The surface this binder covers is mostly helical: a strip of leucine, isoleucine and phenylalanine side chains, with polar and positively charged residues around its rim. It belongs to an ArnR1-like winged helix-turn-helix domain-containing protein from Nitrososphaerota. Every structure and every change in binding described here is computed, and none has been measured.

The target sequence: MKYRSRTDIFASILQSANNPKGVGITTIMYKSFLSHYQLKKYLSIMLENDLIKLEAEEHLYKITEKGLRFLQLFSNINELIDTTKEYNI

The starting design, a 66-residue minibinder: NEEEEEEEKEIIMRSLEKKLERLSIEKGSGDSFIIELVYDQFEDLSAEEVAQIAERVLEQFEKALQ

Predicted complex (target, then binder):
């Protein structure tokens, strides 16, 4: 069994919310495999730190520029790790 | 020797953390989540693997903060 770190969960939420029109909380829940209680806890932290924003009128979440930068770094570092393990450079 | 390897990894990680903190402050990001991300991603790596990619991680940071 693989355990997810907090940064793995942040990345999963951001990937789940990767839609220019925004994404509702139920969709994020299903795509990130989180309970409603767990998701609200992480979203609170991410909203406070500007990784994600809430379009209050439509109740849709969108990735911020800071959130996108975080996700890009997460993905790039994962790729470097995978490449290093394959080639042992 | 596992104790020597863990000590080597810790030295590399602390050096990398210090450089990342400096970059975050200089670029005005101030984002501790980036440091947390590096520690989480490197947790299961050997000292050799960390040594091989630490400088490349710094390059990714510099490019992202342009």
């Amino acid at each position: 069994m693989k355990y997810r770190s907090r940064t793995d969960i942040f990345a999963s939420i951001l990937q789940s919310a990767n839609n220019p029109k925004g994404v509702g909380i139920t969709t994020i829940m299903y795509k990130s495999f989180l309970s409603h209680y767990q998701l609200k806890k992480y979203l609170s932290i991410m909203l406070e730190n500007d990784l994600i924003k809430l379009e209050a009128e439509e109740h849709l979440y969108k990735i911020t520029e800071k959130g996108l930068r975080f996700l890009q770094l997460f993905s790039n570092i994962n790729e470097l790790i995978d490449t290093t393990k394959e080639y042992n450079i | 020797n596992e104790e020597e390897e863990e000590e080597e990894k810790e030295i590399i990680m602390r050096s990398l953390e210090k450089k990342l903190e400096r970059l975050s402050i200089e670029k005005g990001s101030g984002d501790s989540f980036i440091i947390e991300l590096v520690y989480d991603q490197f947790e299961d790596l050997s000292a050799e693997e960390v040594a091989q990619i630490a400088e490349r991680v710094l390059e990714q940071f510099e490019k992202a903060l342009q």

At the start, the binder's second helix lies against the target's T7, F70, L73 and F74, while its third runs along N76, I77, L80 and T84. Each variant is made from the running best and compared with it, and swaps always refer to the binder.

What is the binding outcome of E10A with Q60E? Improved binding is predicted. Position 10, in the first helix, has no steady contact with the target either way. In the third helix, E60 packs against and hydrogen bonds to the target's N76, just as Q60 does. The added negative charge may suit this lysine- and arginine-bearing surface, but neither swap is tested alone. Both are carried forward.

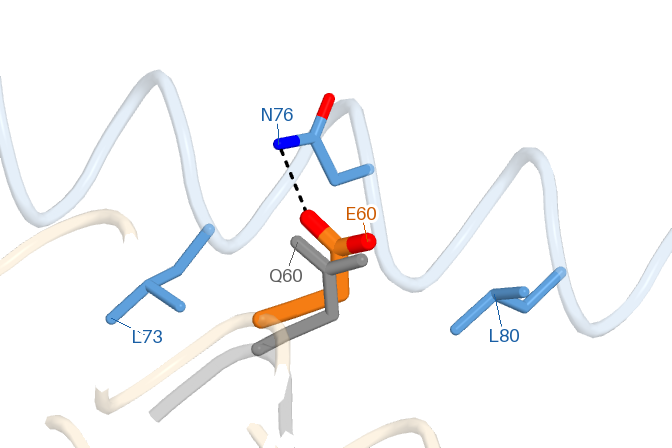
Q60E beside the target's L73, N76 and L80, with the old side chain in gray, the new one in orange and target residues in blue. The close-ups each come from a single predicted structure, whose polar contacts are dashed; the text follows the consensus of the predictions, so the two can differ.

What effect do N1S, E17K and E59A have on binding? The predicted effect is unfavourable, so the running best stays. These positions lie at the binder's N-terminus, in its first helix and in its third. None holds a steady contact with the target before or after, which leaves the drop unexplained.

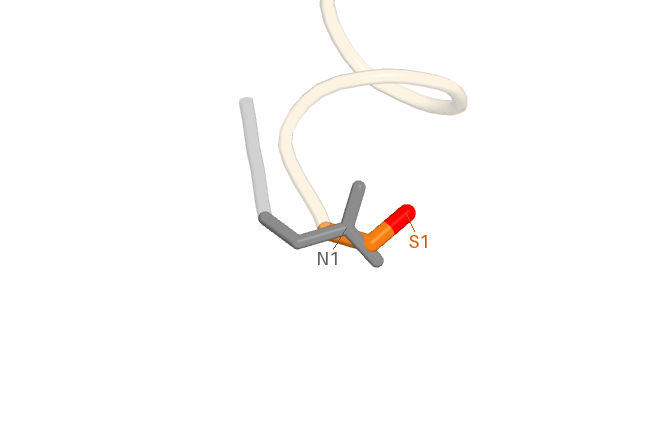
N1S, with no target residue close enough to draw.

What do I53L and E60A do to the interaction? They loosen it in the model and are set aside. In the third helix, L53 reaches the target's L80 and I81 as well as T84, which I53 already touches. But A60 only grazes L73 and N76, and alanine cannot make glutamate's hydrogen bond. That loss may outweigh the extra packing, though the pair cannot be separated.

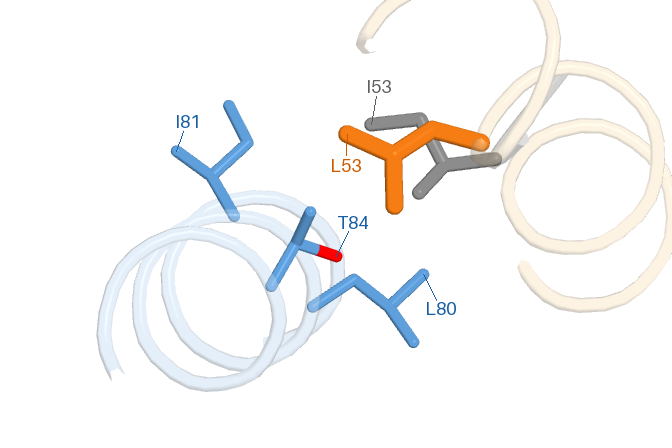
I53L with the target's L80, I81 and T84.

Is the variant with R56N and V57L worth pursuing? No, it is predicted to bind worse. Both third-helix positions keep their target partners, L80 for position 56 and I77 for position 57. Elsewhere, the binder's Q41 gains a hydrogen bond to the target's D8 and loses one to the backbone of F74. The larger leucine may nudge the helices out of place, but either swap could be responsible.

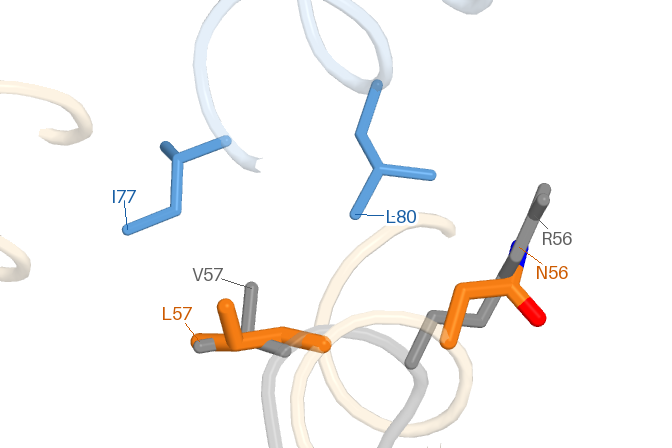
V57L and R56N with the target's I77 and L80.

How does binding come out with R56K alone? It is predicted to be about unchanged, and the swap is not kept here. Lysine packs on the target's L80 as arginine does, probably because both have a long hydrocarbon stem. A new hydrogen bond from the binder's Q52 to the target's N88 brings no clear benefit.

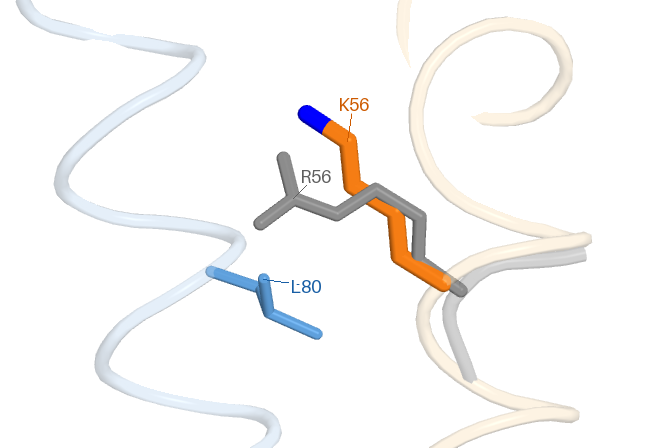
R56K against the target's L80.

How does F42L affect binding? Favourably: binding is predicted to improve, and this variant becomes the running best. Both side chains pack on the target's I81 from the second helix. Further along that helix, L37 gains contact with the target's F10 and a backbone hydrogen bond to T7, while other contacts, including binder F33 on target F70, fall away. The smaller leucine may let the helix settle differently.

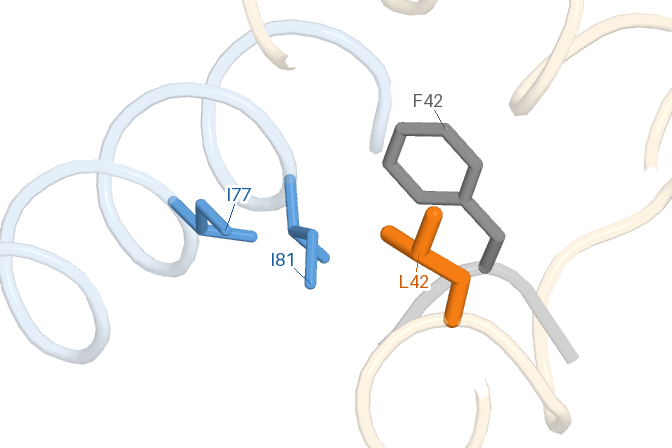
F42L near the target's I77 and I81.

What does E59A do to the interaction? Nothing notable is predicted, and E59 stays. This third-helix position has no steady target contact as either residue. That suggests E59A was not, by itself, behind the earlier drop with N1S and E17K.

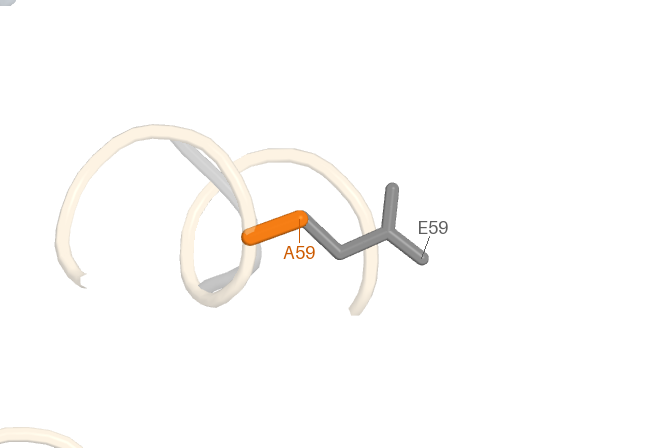
E59A, with no target residue within drawing range.

Is the combination of F33L, E48K and R56K worth pursuing? Yes, it is predicted to bind better, and all three swaps are carried forward. In the second helix, F33 packs on the target's F10, I45 and N49, whereas L33 sits against N49 and L51. Nearby, the binder's L37 picks up the target's L73 and F74 while giving up F10 and its backbone hydrogen bond to T7.

In the third helix, K48 brushes the target's N88, where E48 has no steady contact, and K56 still lies on L80. Since R56K alone looked neutral, the other swaps are likelier sources of the gain, but neither is isolated.

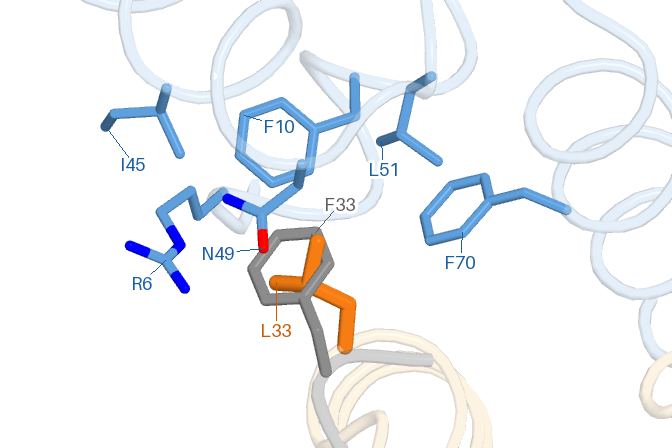
F33L among the target's R6, F10, I45, N49, L51 and F70.

What is the binding outcome of L37I? Impaired binding is predicted, so leucine stays. Either residue packs on the target's T7, F70, L73 and F74, and the list of partners does not explain the difference. Isoleucine branches closer to the backbone, which may fit this hydrophobic patch, or the second helix itself, less well.

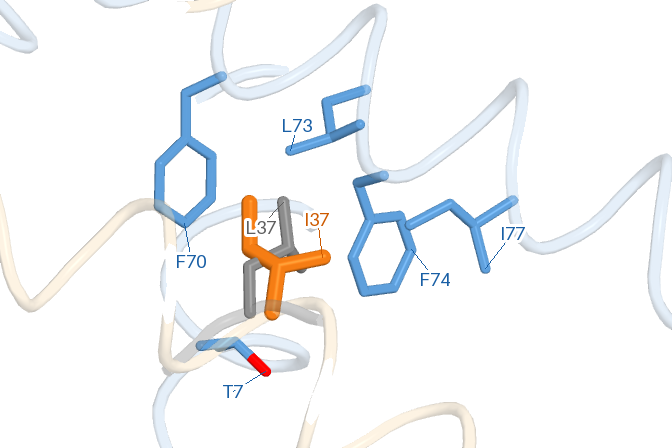
L37I among the target's T7, F70, L73, F74 and I77.

What effect do L37V, D40P and E49I have together? A strongly unfavourable one is predicted, with no reliable bound arrangement, and all are discarded. In the running best, L37 fills the hydrophobic patch, D40 hydrogen bonds to the target's S5 and T7, and E49 forms a salt bridge with its K85. Valine is shorter, proline tends to break helices, and isoleucine has no charge. Any of these could contribute, and the new contacts are unknown.

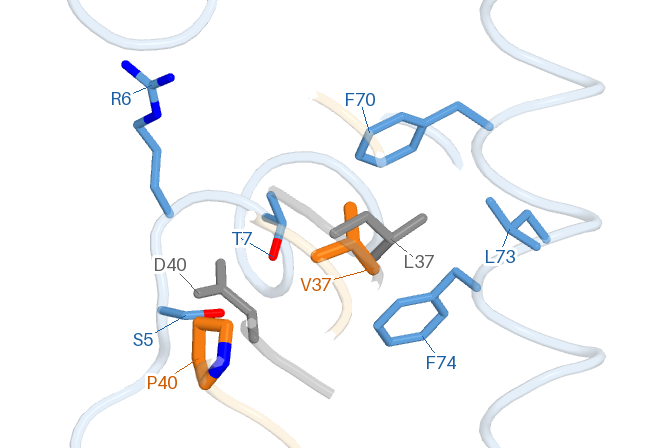
L37V and D40P laid onto the earlier design's pose, near the target's S5, R6, T7, F70, L73 and F74.

What do D44Q and A64E do to the interaction? They are predicted to loosen it, and neither is kept. D44, in the loop after the second helix, forms a salt bridge with the target's K2, while neutral Q44 finds no steady partner. Near the end of the third helix, E64 packs on the target's L73 as alanine does, but brings a charge beside a hydrophobic residue. Both are plausible costs, as is binder D40 losing its hydrogen bond to target S5.

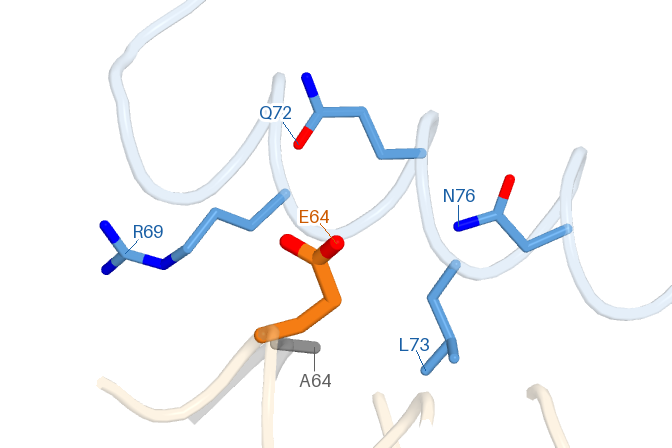
A64E near the target's R69, Q72, L73 and N76.

Is the variant with V38A and Q52I worth pursuing? No, the model has it binding worse. V38, in the second helix, lightly touches the target's L73 and I77, and alanine loses that touch. In the third helix, Q52 skims the target's T84 and N88, and I52 only T84. The binder's L42 and F61 gain packing on the target, evidently without making up the difference.

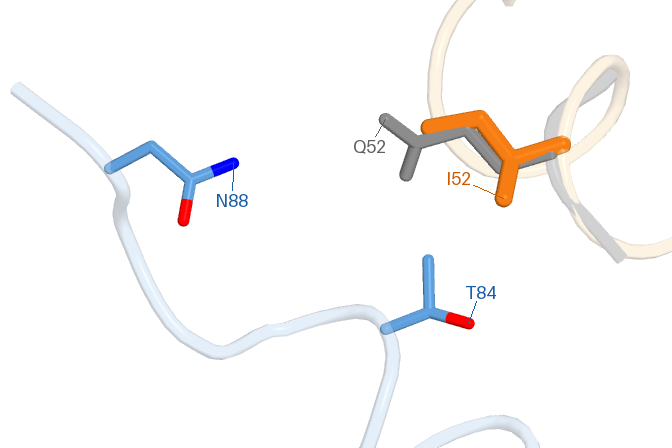
Q52I beside the target's T84 and N88.

How does binding come out with I53V? It is predicted to be impaired, and isoleucine stays. In the running best, I53 packs on the target's L80, while the shorter valine meets T84 instead. The binder's D40 also loses its hydrogen bond to the target's S5. Trading a hydrophobic partner for a more polar one may be part of the cost.

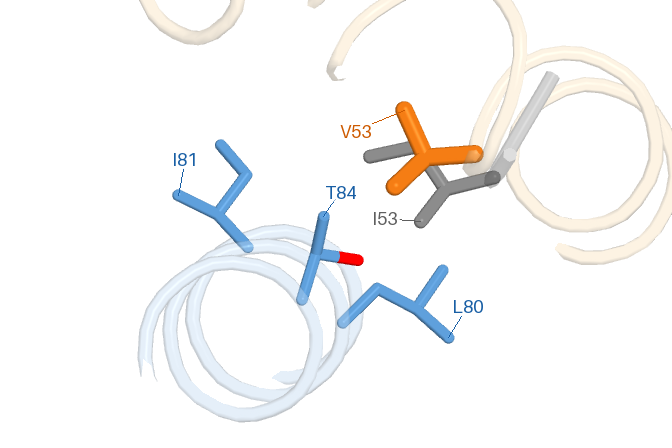
I53V with the target's L80, I81 and T84.

How does V38Y affect binding? Very unfavourably: predicted binding suffers badly, and the swap is rejected. Tyrosine loses valine's light touch on the target's L73 and I77. The binder's F61 now packs on those residues, and its I53 comes off the target's L80. A bulky ring may disturb how the binder's helices fit together, though the contacts alone do not account for so large a fall.

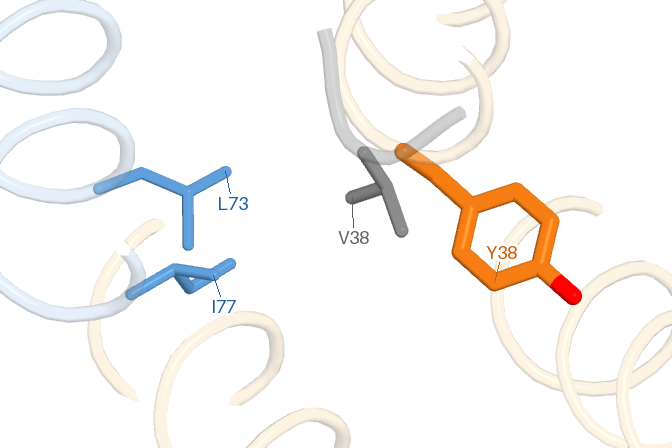
V38Y near the target's L73 and I77.

What do N1S and G30H do to the interaction? They are predicted to tighten it, and both join the running best. Neither loop position makes steady target contact before or after, but the binder's I34 gains packing on the target's L73. Replacing a flexible glycine just ahead of the second helix might help position it. That is only an inference, since G30H is never tried without N1S.

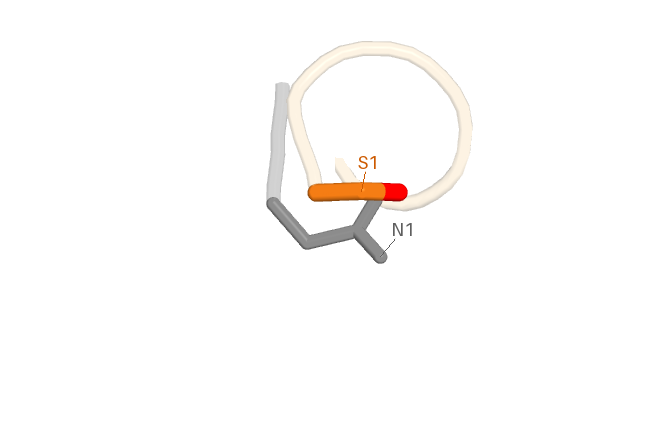
N1S, with no target residue near enough to appear.

Is the D31E variant worth pursuing? No, it is predicted to bind worse. In the loop before the second helix, D31 only grazes the target's K66, and the longer glutamate forms a salt bridge with it. Meanwhile, the binder's E49 loses packing on the target's K85. An exposed salt bridge may be worth little, and aspartate may suit the loop's shape better.

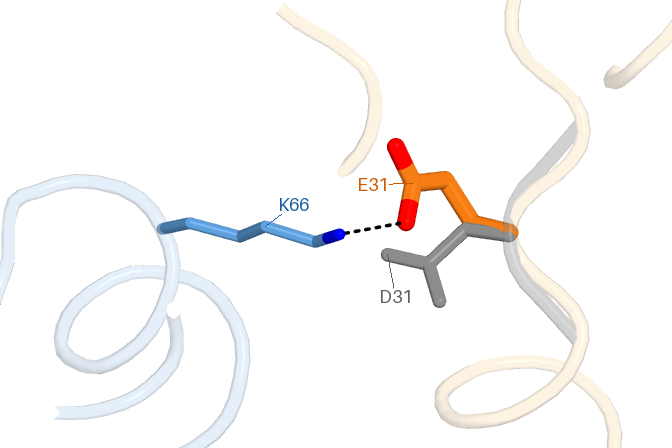
D31E beside the target's K66.

What is the binding outcome of D31E with E43K? Impaired binding is predicted, and the running best stands. Here E31 only brushes the target's K66, much as aspartate does. K43, in the second helix, lightly touches the target's S5, where E43 has no steady contact. Those small differences do not explain the result, but D31E alone also fares worse.

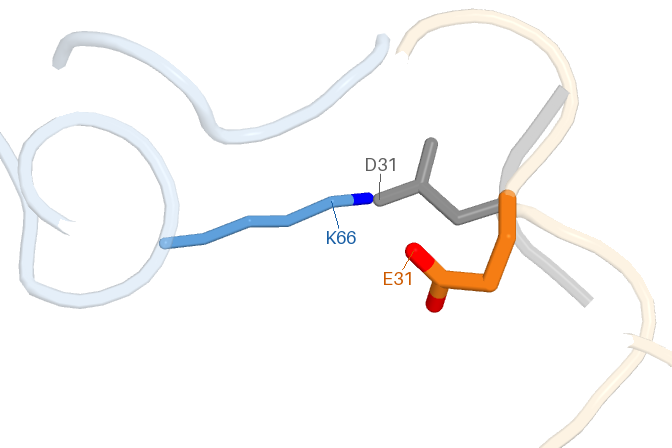
D31E, from the variant with E43K, near the target's K66.

What effect does R22K with D31E have on binding? The prediction is unfavourable, so neither is kept. Position 22, in the first helix, has no steady target contact as either residue. E31 forms the salt bridge with the target's K66, and the binder's L33 shifts from the target's L51 to F10. Every variant with D31E falls behind, with or without that bridge, which points to glutamate itself as the problem.

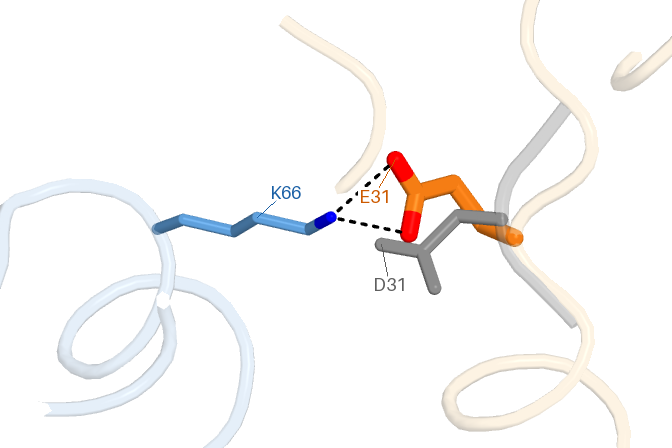
D31E, from the variant with R22K, next to the target's K66.

What does K18E do to the interaction? Nothing notable: it holds in the model, and K18 stays. This first-helix position has no steady contact with the target before or after, which may be why reversing its charge matters so little.

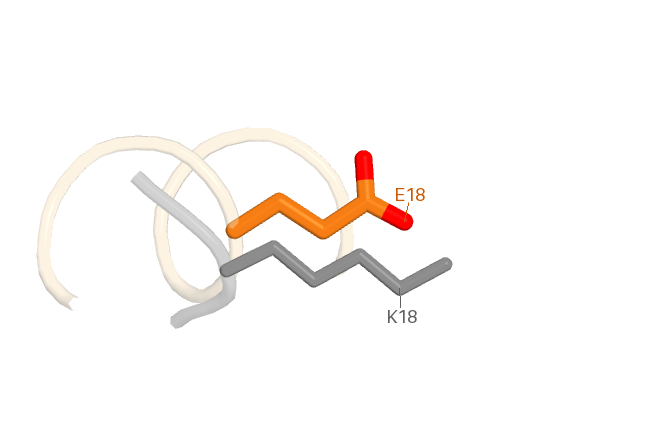
K18E, with no target residue close enough to show.

The best design overall is the one reached with N1S and G30H, which also carries E10A, F33L, F42L, E48K, R56K and Q60E. It is predicted to bind far better than the start, and its interface is modelled with confidence.

Its sequence: SEEEEEEEKAIIMRSLEKKLERLSIEKGSHDSLIIELVYDQLEDLSAKEVAQIAEKVLEEFEKALQ

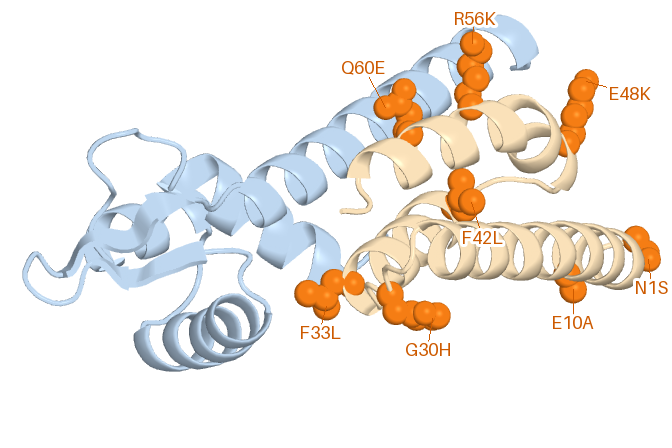
The final complex, with the target in pale blue, the binder in pale orange and side chains that differ from the start as orange spheres.

For this target, the predictions favor a binder with medium-sized hydrophobic side chains along the centre of the interface. On the second helix, that means leucine at 37 against the target's T7, F70, L73 and F74, supported by I34 and L33, with valine at 38 and leucine rather than phenylalanine at 42. The binder's L45, I53 and V57 continue the strip over the target's I81, L80 and I77. Arginine or lysine serves at binder position 56, and the best design keeps a small alanine at 64.

Around the rim, the favored design pairs acidic side chains with basic or polar partners: binder E36 with target R6, D40 with S5 and T7, D44 with K2, E49 with K85, and E60 with N76. The binder's Q41 adds hydrogen bonds to the target's N78 and the backbone of F74. These pairings come from the modelled structure, and none is tested alone.

The predictions argue against isoleucine at binder position 37, tyrosine at 38, valine at 53 and glutamate at 31. They also disfavor combinations that strip the acidic residues from 40, 44, 49 or 60, most of all the one that puts proline in the second helix. An added contact is not enough to justify a swap here, since several variants gain one and are still predicted to bind worse.